The target was an NlpC/P60 domain-containing protein from Streptomycetaceae, and the binder was a minibinder of 65 residues.

Target sequence: MDDSGFSSPLLARRRVLMRSLVLTAGLGLGTGLGRARAAEEAERAQAVGLRVVEVAEEQIGIPYAWGGGDRIGPGPGFCDDGNGYLNGVCMGDSTVGFDCSGLTLYAWYTASGGTVDLPHYASAQYRTNRPVDRGELRPGDLLFFSRPDAPLHHTGIYAGGQAMIHAERTGTRVARLDGVFQDPRWEPEYAGAVRPAPQLSSPRSRKAPASRR

Starting binder sequence: MSKKKKYIDAMTFAKALYEMYKKGASVDEFVEFFEEFEFTEEDYEFFKQHKNFKPLKLLFDKLNQ

A model of the two together, with the target as the first chain:
Amino acid sequence: MDDSGFSSPLLARRRVLMRSLVLTAGLGLGTGLGRARAAEEAERAQAVGLRVVEVAEEQIGIPYAWGGGDRIGPGPGFCDDGNGYLNGVCMGDSTVGFDCSGLTLYAWYTASGGTVDLPHYASAQYRTNRPVDRGELRPGDLLFFSRPDAPLHHTGIYAGGQAMIHAERTGTRVARLDGVFQDPRWEPEYAGAVRPAPQLSSPRSRKAPASRR
Amino acid sequence: MSKKKKYIDAMTFAKALYEMYKKGASVDEFVEFFEEFEFTEEDYEFFKQHKNFKPLKLLFDKLNQ
């Protein structure tokens, strides 16, 4: 485990550098208002995705808790219908942390300045956001996993470079998984990805779930 | 239609209901809380998958009377 001072000051410097680079690239004047606005929106979306990864990296080491986390941070868990247990003991009731979708919603809410407020379960996050093909993945995208005969059971944050940051299960902590698409546990269960987008109003989304094409 | 219902996702709702349950809230209070919100099709699928979770069971048993 790397406990050096690199985690906080280096991440802060990288955030400032990445923001400065994005702002510099976005200052180019070019063509009509429509093209300038589209370029600015693309730069903001990419910058938010990079900040999502930075927020998620700061959570590495936080315990997994079923039902844990919210838009403010790690939170108390609980147990339901067999979830939250380890060896027959309810760990959720005694743990402050994140579950898989609690981590993703916290990271997106924080990184987006509150303009992305995801629902707190994986299948809703999957069905209510824009799908992304595997070849088009970018840092901040959400990855989803299912067993062949079961609903989506897991989500994590794509960190770029085929890495994922996630809260896996009761008894573990938020961690970075390198080589997610080479991992014999996770690659066979990969079920798709989405890219959340800012909303103009509070999270009272009335949109019907988008159908898969 | 003087007041629009709010949206809350099913897991966040279940967490809030569990806190109410631990504090001894009545099932009538569960119903009043439930009726503050609109839920999506995915939210109802979540409730079905967690139908044996005690606060949700109490709520939906009451709603189905």

All structures and binding effects described here were computed from models, and none has been tested at the bench.

The first round took the starting design as the incumbent, meaning the best design so far, and combined Asp9Thr + Phe46Tyr + Gln49Arg + Phe53Tyr. In the binder, Asp9, in a loop, packed on the target's Pro119, His120 and Tyr121, and its side chain hydrogen-bonded to the backbone of His120. Phe46, in the third helix, packed on Tyr121, while Gln49, one turn further on, only grazed Asp81 and Pro151. Phe53, in a loop, packed on Phe78 and Asp80, and its backbone hydrogen-bonded to Asp81. The outcome for this variant was plain enough: it was predicted to bind the target far worse, and the starting design remained the incumbent. The model could not place the variant reliably, so no new contacts could be read, and with four mutations made together the loss could not be assigned to any one.

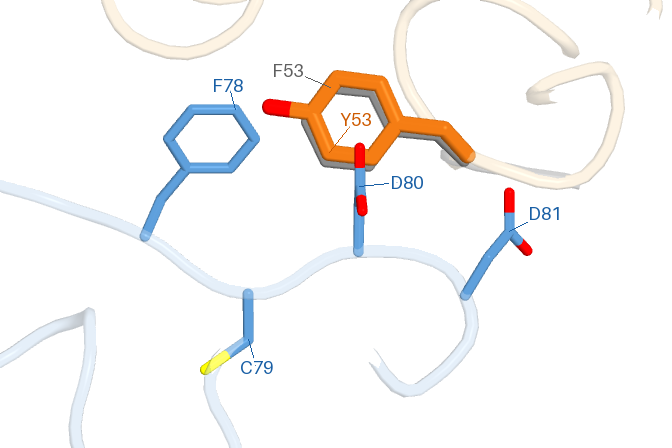
Close-up of Phe53Tyr, laid onto the earlier design's pose, near the target's Phe78, Cys79, Asp80 and Asp81, with the old side chain in gray, the new one in orange and the target's residues in blue. Throughout, dashed lines are the polar contacts of just the one model drawn; a bond that most other predictions lack is treated as absent in the text.

The second round tested Asp43Glu alone. Asp43, in the third helix of the binder, hydrogen-bonded to the target's Tyr121 through both its backbone and its side chain. Engineered into the incumbent, the mutation was predicted to loosen binding severely, and it was not kept. No dependable placement emerged for Glu43. Since the charge was unchanged, the likely problem was the longer side chain, which may not have fitted where the shorter acid did.

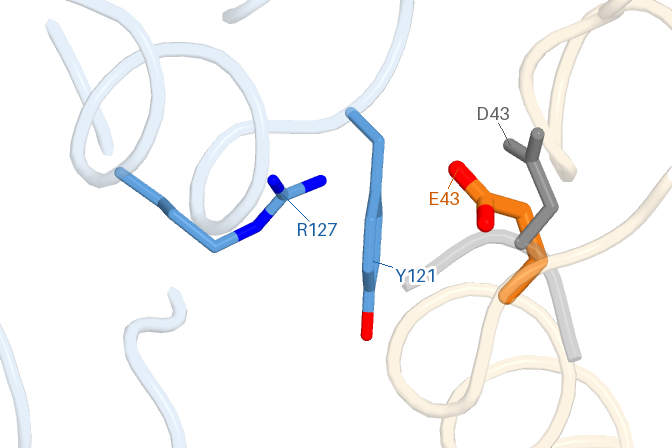
Close-up of Asp43Glu, with the target's Tyr121 and Arg127.

The third round combined Lys6Glu + Glu42Asp + Phe53Ser. Lys6, in a loop, had no steady contact with the target. Glu42, in the third helix, packed on Tyr121 and Arg127, and Phe53 made the contacts described above. Against the incumbent, the three mutations were predicted to leave a better binder, which became the new incumbent. Asp42 still packed on Tyr121 and Arg127, but now also formed a salt bridge with Arg127 and a backbone hydrogen bond to Tyr121. Ser53 hydrogen-bonded to Asp80, while Glu6 touched nothing steadily. The pose also shifted: the side chain of Lys15 exchanged the backbone of Gly69 for that of Pro76, and Tyr18 exchanged a hydrogen bond to Asp93 for one to the backbone of Cys79. The new salt bridge may have helped, although the mutations were not separated.

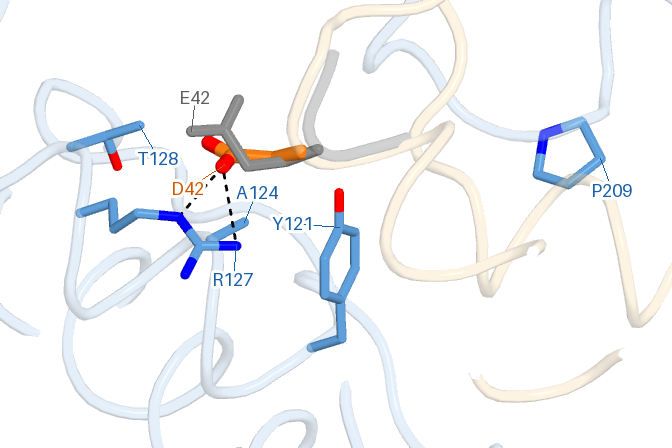
Close-up of Glu42Asp, with the target's Tyr121, Ala124, Arg127, Thr128 and Pro209.

The fourth round combined Phe34Tyr + Phe37Gln + Asp61Asn, in the second helix, a loop and the fourth helix. None of the three original residues had a steady contact with the target. In summary, the predicted direction of binding was sharply downward, and the incumbent stood. Tyr34 now packed on Ser211, but the pose moved, and two contacts elsewhere disappeared: Tyr18's hydrogen bond to the backbone of Cys79 and Lys22's salt bridge with Asp93. Losing that charge pairing may have contributed.

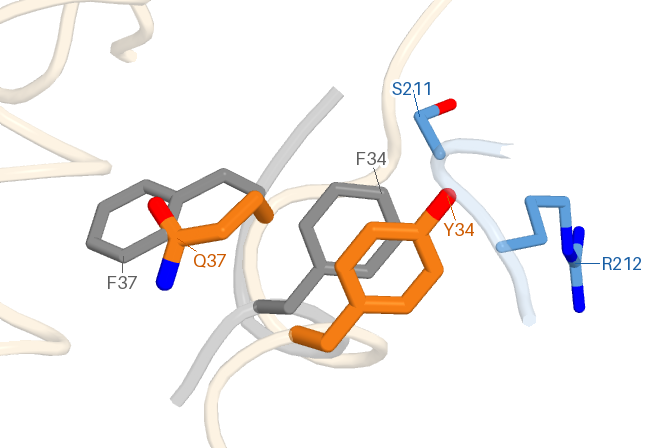
Close-up of Phe34Tyr + Phe37Gln, with the old binder laid onto the new pose, near the target's Ser211 and Arg212.

The fifth round combined Glu6Ala + Lys22His + Pro55Glu. Glu6 had no steady contact, Lys22 in the first helix formed a salt bridge with the target's Asp93, and Pro55 in the fourth helix lay at the edge of contact with Asp80. Judged against the incumbent, the combination was predicted to confer greatly diminished binding, and it was dropped. The variant's pose was too uncertain to interpret. Histidine carries positive charge less reliably than lysine, which may have weakened the pairing with Asp93.

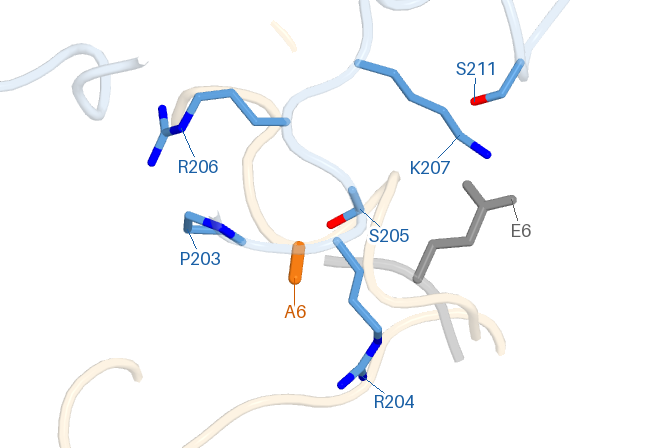
Close-up of Glu6Ala, laid onto the earlier design's pose, with the target's Pro203, Arg204, Ser205, Arg206, Lys207 and Ser211.

The sixth round combined Asp9Ala + Ala10Gly + Asp43Glu + Asn52Ser. Asp9 packed on Pro119, His120 and Tyr121, and Ala10, at the start of the first helix, packed on Tyr121. Asp43 kept its paired hydrogen bonds to Tyr121, and Asn52, in a loop, made slight contact with Asp81. With these mutations, the binder was predicted to hold the target much less firmly, so the incumbent was retained. Again no trustworthy pose resulted. Asp43Glu had already fared badly alone in the earlier incumbent, so it may have contributed here.

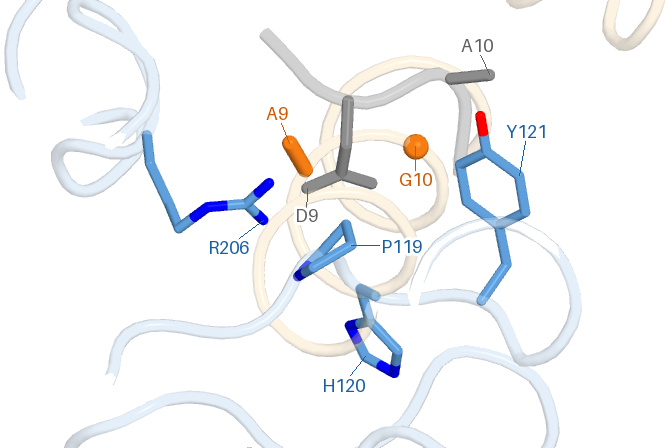
Close-up of Asp9Ala + Ala10Gly, laid onto the earlier design's pose, with the target's Pro119, His120, Tyr121 and Arg206.

The seventh round combined Tyr7Ile + Ala16Thr + Phe46Leu + Ser53Leu. Tyr7, in a loop, packed on the target's Pro203, and Phe46 packed on Tyr121. Ser53 hydrogen-bonded to Asp80, and Ala16, in the first helix, had no steady contact. The verdict on this variant was that it should bind the target far worse, and the incumbent was unchanged. Its interface could not be resolved. Leucine at position 53 cannot form a side-chain hydrogen bond to Asp80, one possible contributor among four.

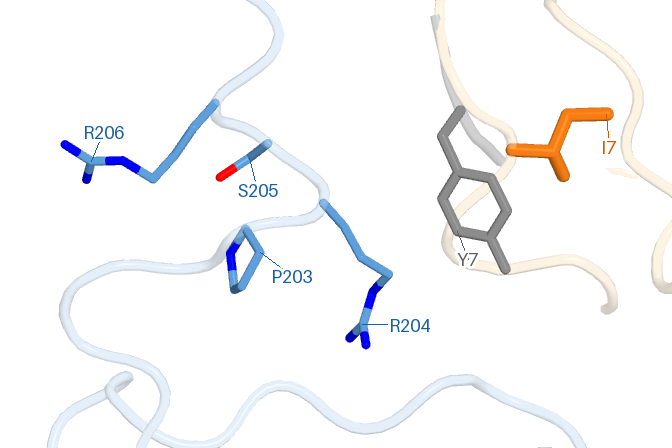
Close-up of Tyr7Ile, with the target's Pro203, Arg204, Ser205 and Arg206.

The eighth round combined Ala16Met + Asp42Arg + Phe46His + Gln49Ser. Ala16 still had no steady contact. Asp42 held Arg127 by a salt bridge and Tyr121 by a backbone hydrogen bond, Phe46 packed on Tyr121, and Gln49 packed on Pro151. Engineered into the incumbent, these mutations were predicted to loosen binding greatly, and they were discarded. The model offered no reliable arrangement. Arg42 would have set positive charge against the target's Arg127, a likely source of repulsion.

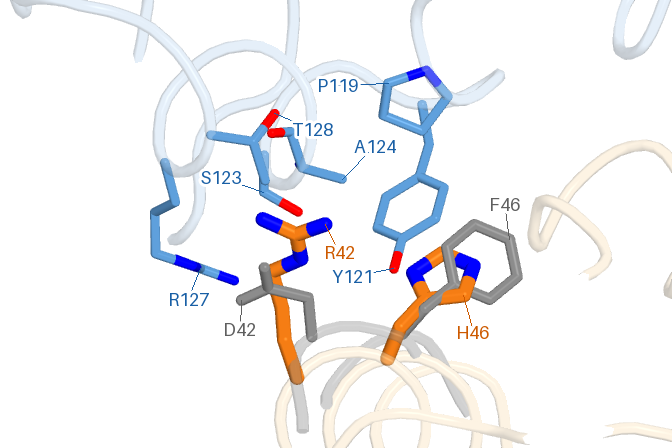
Close-up of Asp42Arg + Phe46His, laid onto the earlier design's pose, with the target's Pro119, Tyr121, Ser123, Ala124, Arg127 and Thr128.

The ninth round tested Phe37Gln alone, in a loop where Phe37 had no steady contact with the target. Against the incumbent, it was predicted to leave a much poorer binder, and Phe37 was kept. The variant's placement was unclear, and the contacts did not explain the loss.

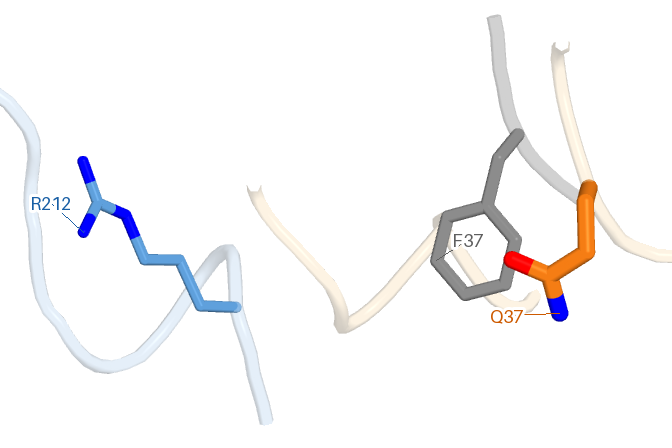
Close-up of Phe37Gln, with the target's Arg212.

The tenth round combined Glu6Lys + Asp9Glu + Ala14Met + Asp42Ile. Glu6 had no steady contact, Asp9 packed on Pro119, His120 and Tyr121, and Ala14, in the first helix, only brushed Phe78. Asp42 made the same contacts as before with Tyr121 and Arg127. Overall, predicted binding moved steeply downward, leaving the incumbent in place. Met14 packed on Phe78, but Glu9 was reduced to slight contact with Pro119 and His120. Ile42 packed on Tyr121 and Ala124 without the salt bridge to Arg127. Although Glu45 picked up a salt bridge with Arg127 and His50 packed on Trp66, the exchange of an acid for a greasy side chain at position 42 may have been costly.

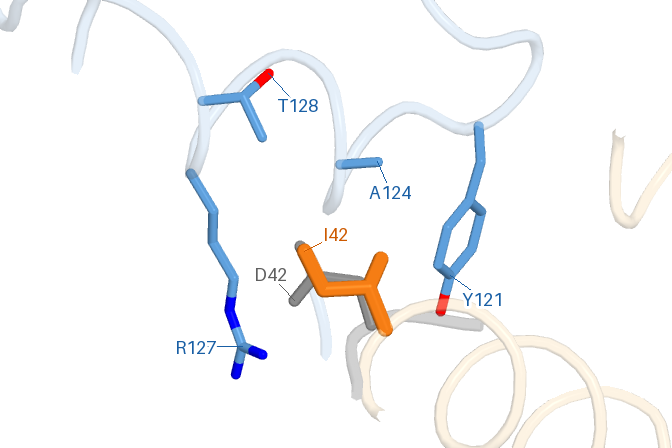
Close-up of Asp42Ile, with the target's Tyr121, Ala124, Arg127 and Thr128.

The eleventh round combined Lys4His + Glu38Arg + His50Phe + Ser53Tyr. Lys4 had no steady contact. The other three residues, all in loops, did: Glu38 formed a salt bridge with the target's Arg204, His50 packed on Asp81, and Ser53 hydrogen-bonded to Asp80. Judged against the incumbent, the combination was predicted to confer far weaker binding and was rejected. No pose could be relied upon. Arg38 would have replaced attraction to Arg204 with likely repulsion.

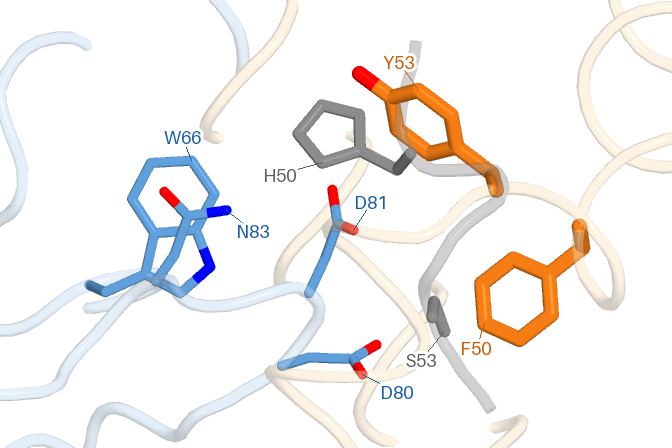
Close-up of His50Phe + Ser53Tyr, laid onto the earlier design's pose, with the target's Trp66, Asp80, Asp81 and Asn83.

The twelfth round tested Ala16Val alone, at the first-helix position that had no steady contact with the target. With it, the binder was predicted to hold the target much less firmly, and Ala16 stayed. The contacts gave no explanation, as the variant was not placed dependably; the bulkier side chain may simply have been poorly tolerated.

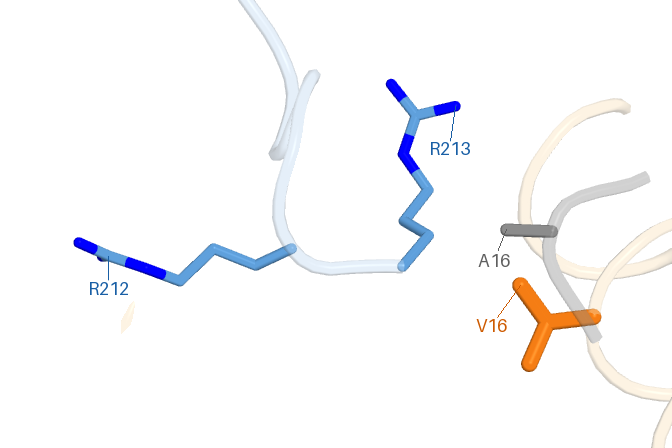
Close-up of Ala16Val, with the target's Arg212 and Arg213.

The thirteenth round tested Ser2Ala alone, near the start of the chain, where Ser2 had no steady contact. The result for this variant was that it was predicted to bind the target better, and it became the incumbent. Ala2 made no steady contact either, so the contacts did not account for the gain.

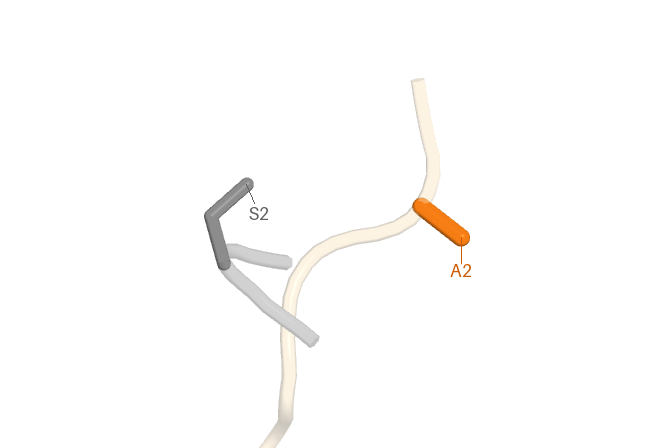
Close-up of Ser2Ala, with the old binder laid onto the new pose and no target residue close enough to be drawn.

The fourteenth round combined Ala10Ser + Ala16Met + Asn52Thr + Lys54Gln. Ala10 packed on Tyr121, Ala16 had no steady contact, and Asn52 and Lys54 lightly touched Asp81 and Asp80 respectively. Engineered into the incumbent, the set was predicted to loosen binding substantially, and it was not carried forward. Thr52 gained a hydrogen bond to Asp81, and Thr40 packed on Arg204. However, Ser10 kept only slight contact with Tyr121, Met11 lost its packing there, and Asp9 lost Pro119. Met16 merely grazed Arg212, and Gln54 touched nothing steadily. The weaker packing around Tyr121 was a plausible reason.

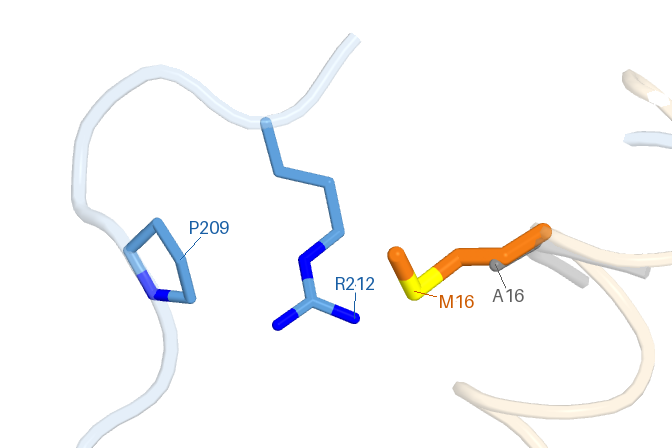
Close-up of Ala16Met, with the target's Pro209 and Arg212.

The fifteenth round combined Ala14Met + Glu19Leu + Phe34Tyr + Phe37Gln. Ala14 brushed Phe78, while Glu19, Phe34 and Phe37 had no steady contact. Against the incumbent, these mutations were predicted to leave a better binder, and all four were carried forward. Met14 packed on Phe78, and Tyr7 regained its packing on Pro203 as the pose shifted. The other three new residues made no steady contact. The larger nonpolar side chain at position 14 may have helped, but the gain belonged to the combination.

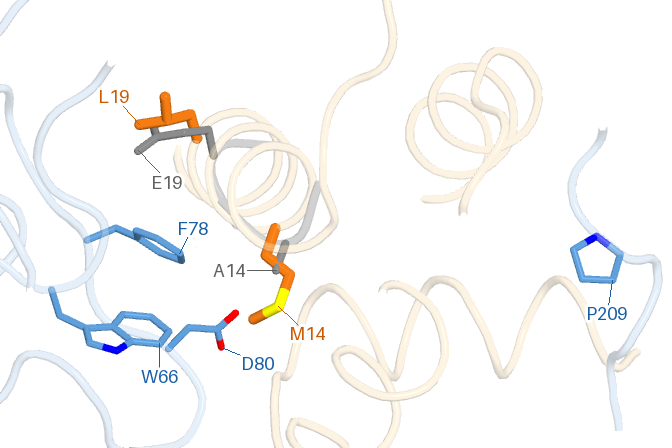
Close-up of Ala14Met + Glu19Leu, with the target's Trp66, Phe78, Asp80 and Pro209.

The sixteenth round tested Lys22Arg alone, where Lys22 in the first helix formed a salt bridge with Asp93. In summary, predicted binding had no clear direction, up or down, and the incumbent kept its lysine. Arg22 preserved the salt bridge, consistent with a like-for-like exchange of positive charge. His50 gained a hydrogen bond to Asp81, while Tyr18 lost its packing on Asp93.

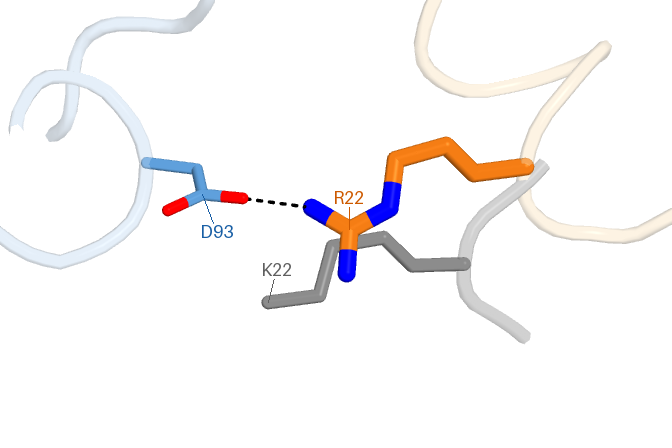
Close-up of Lys22Arg, with the target's Asp93.

The best design overall was therefore the one from the fifteenth round, predicted to bind far better than the starting design. It carried Ser2Ala, Lys6Glu, Ala14Met, Glu19Leu, Phe34Tyr, Phe37Gln, Glu42Asp and Phe53Ser.

Final binder sequence: MAKKKEYIDAMTFMKALYLMYKKGASVDEFVEFYEEQEFTEDDYEFFKQHKNSKPLKLLFDKLNQ

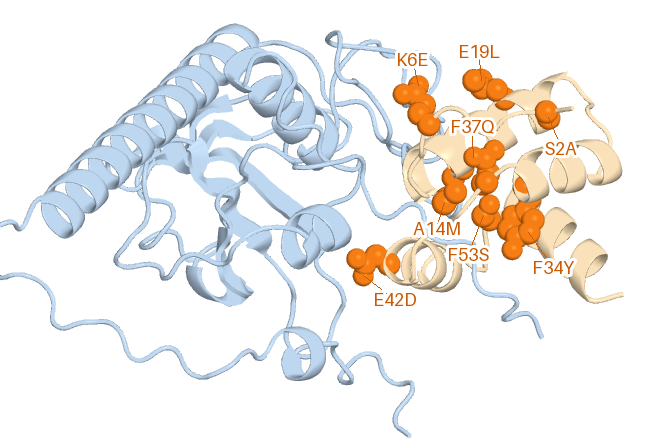
The whole final complex, with the target in pale blue, the binder in pale orange and the side chains that differ from the start shown as orange spheres.

Taken together, the predictions favored a binder that surrounded the target's Tyr121 and matched its charges. Asp43 was the clearest requirement, since even glutamate failed there alone. Aspartate also looked best at position 42, facing Arg127, whereas arginine and isoleucine appeared only in losing combinations. Small Ala10 and aromatic Phe46 packed on Tyr121, and every set that replaced either one lost. Asp9 likewise seemed worth keeping beside His120.

Along the first helix, the predictions favored nonpolar Met11 against Trp66 and Phe78, Lys15 reaching backbone in the glycine-rich loop and at Pro76, and Tyr18 near Phe78 and Asp93. Position 22 wanted a dependable positive charge opposite Asp93, with lysine and arginine equivalent. Met14 suited Phe78 in the final design, though it also appeared in a losing set. Near Asp80, small, polar Ser53 accompanied a gain, while tyrosine and leucine there did not. An acid at position 38 suited the basic surface around Arg204 and Lys207.

The predictions advised against lengthening Asp43, placing positive charge opposite Arg127 or Arg204, and enlarging Ala16. Residues away from the interface also mattered: Phe37Gln failed alone yet formed part of a successful combination, so its value appeared to depend on its companions.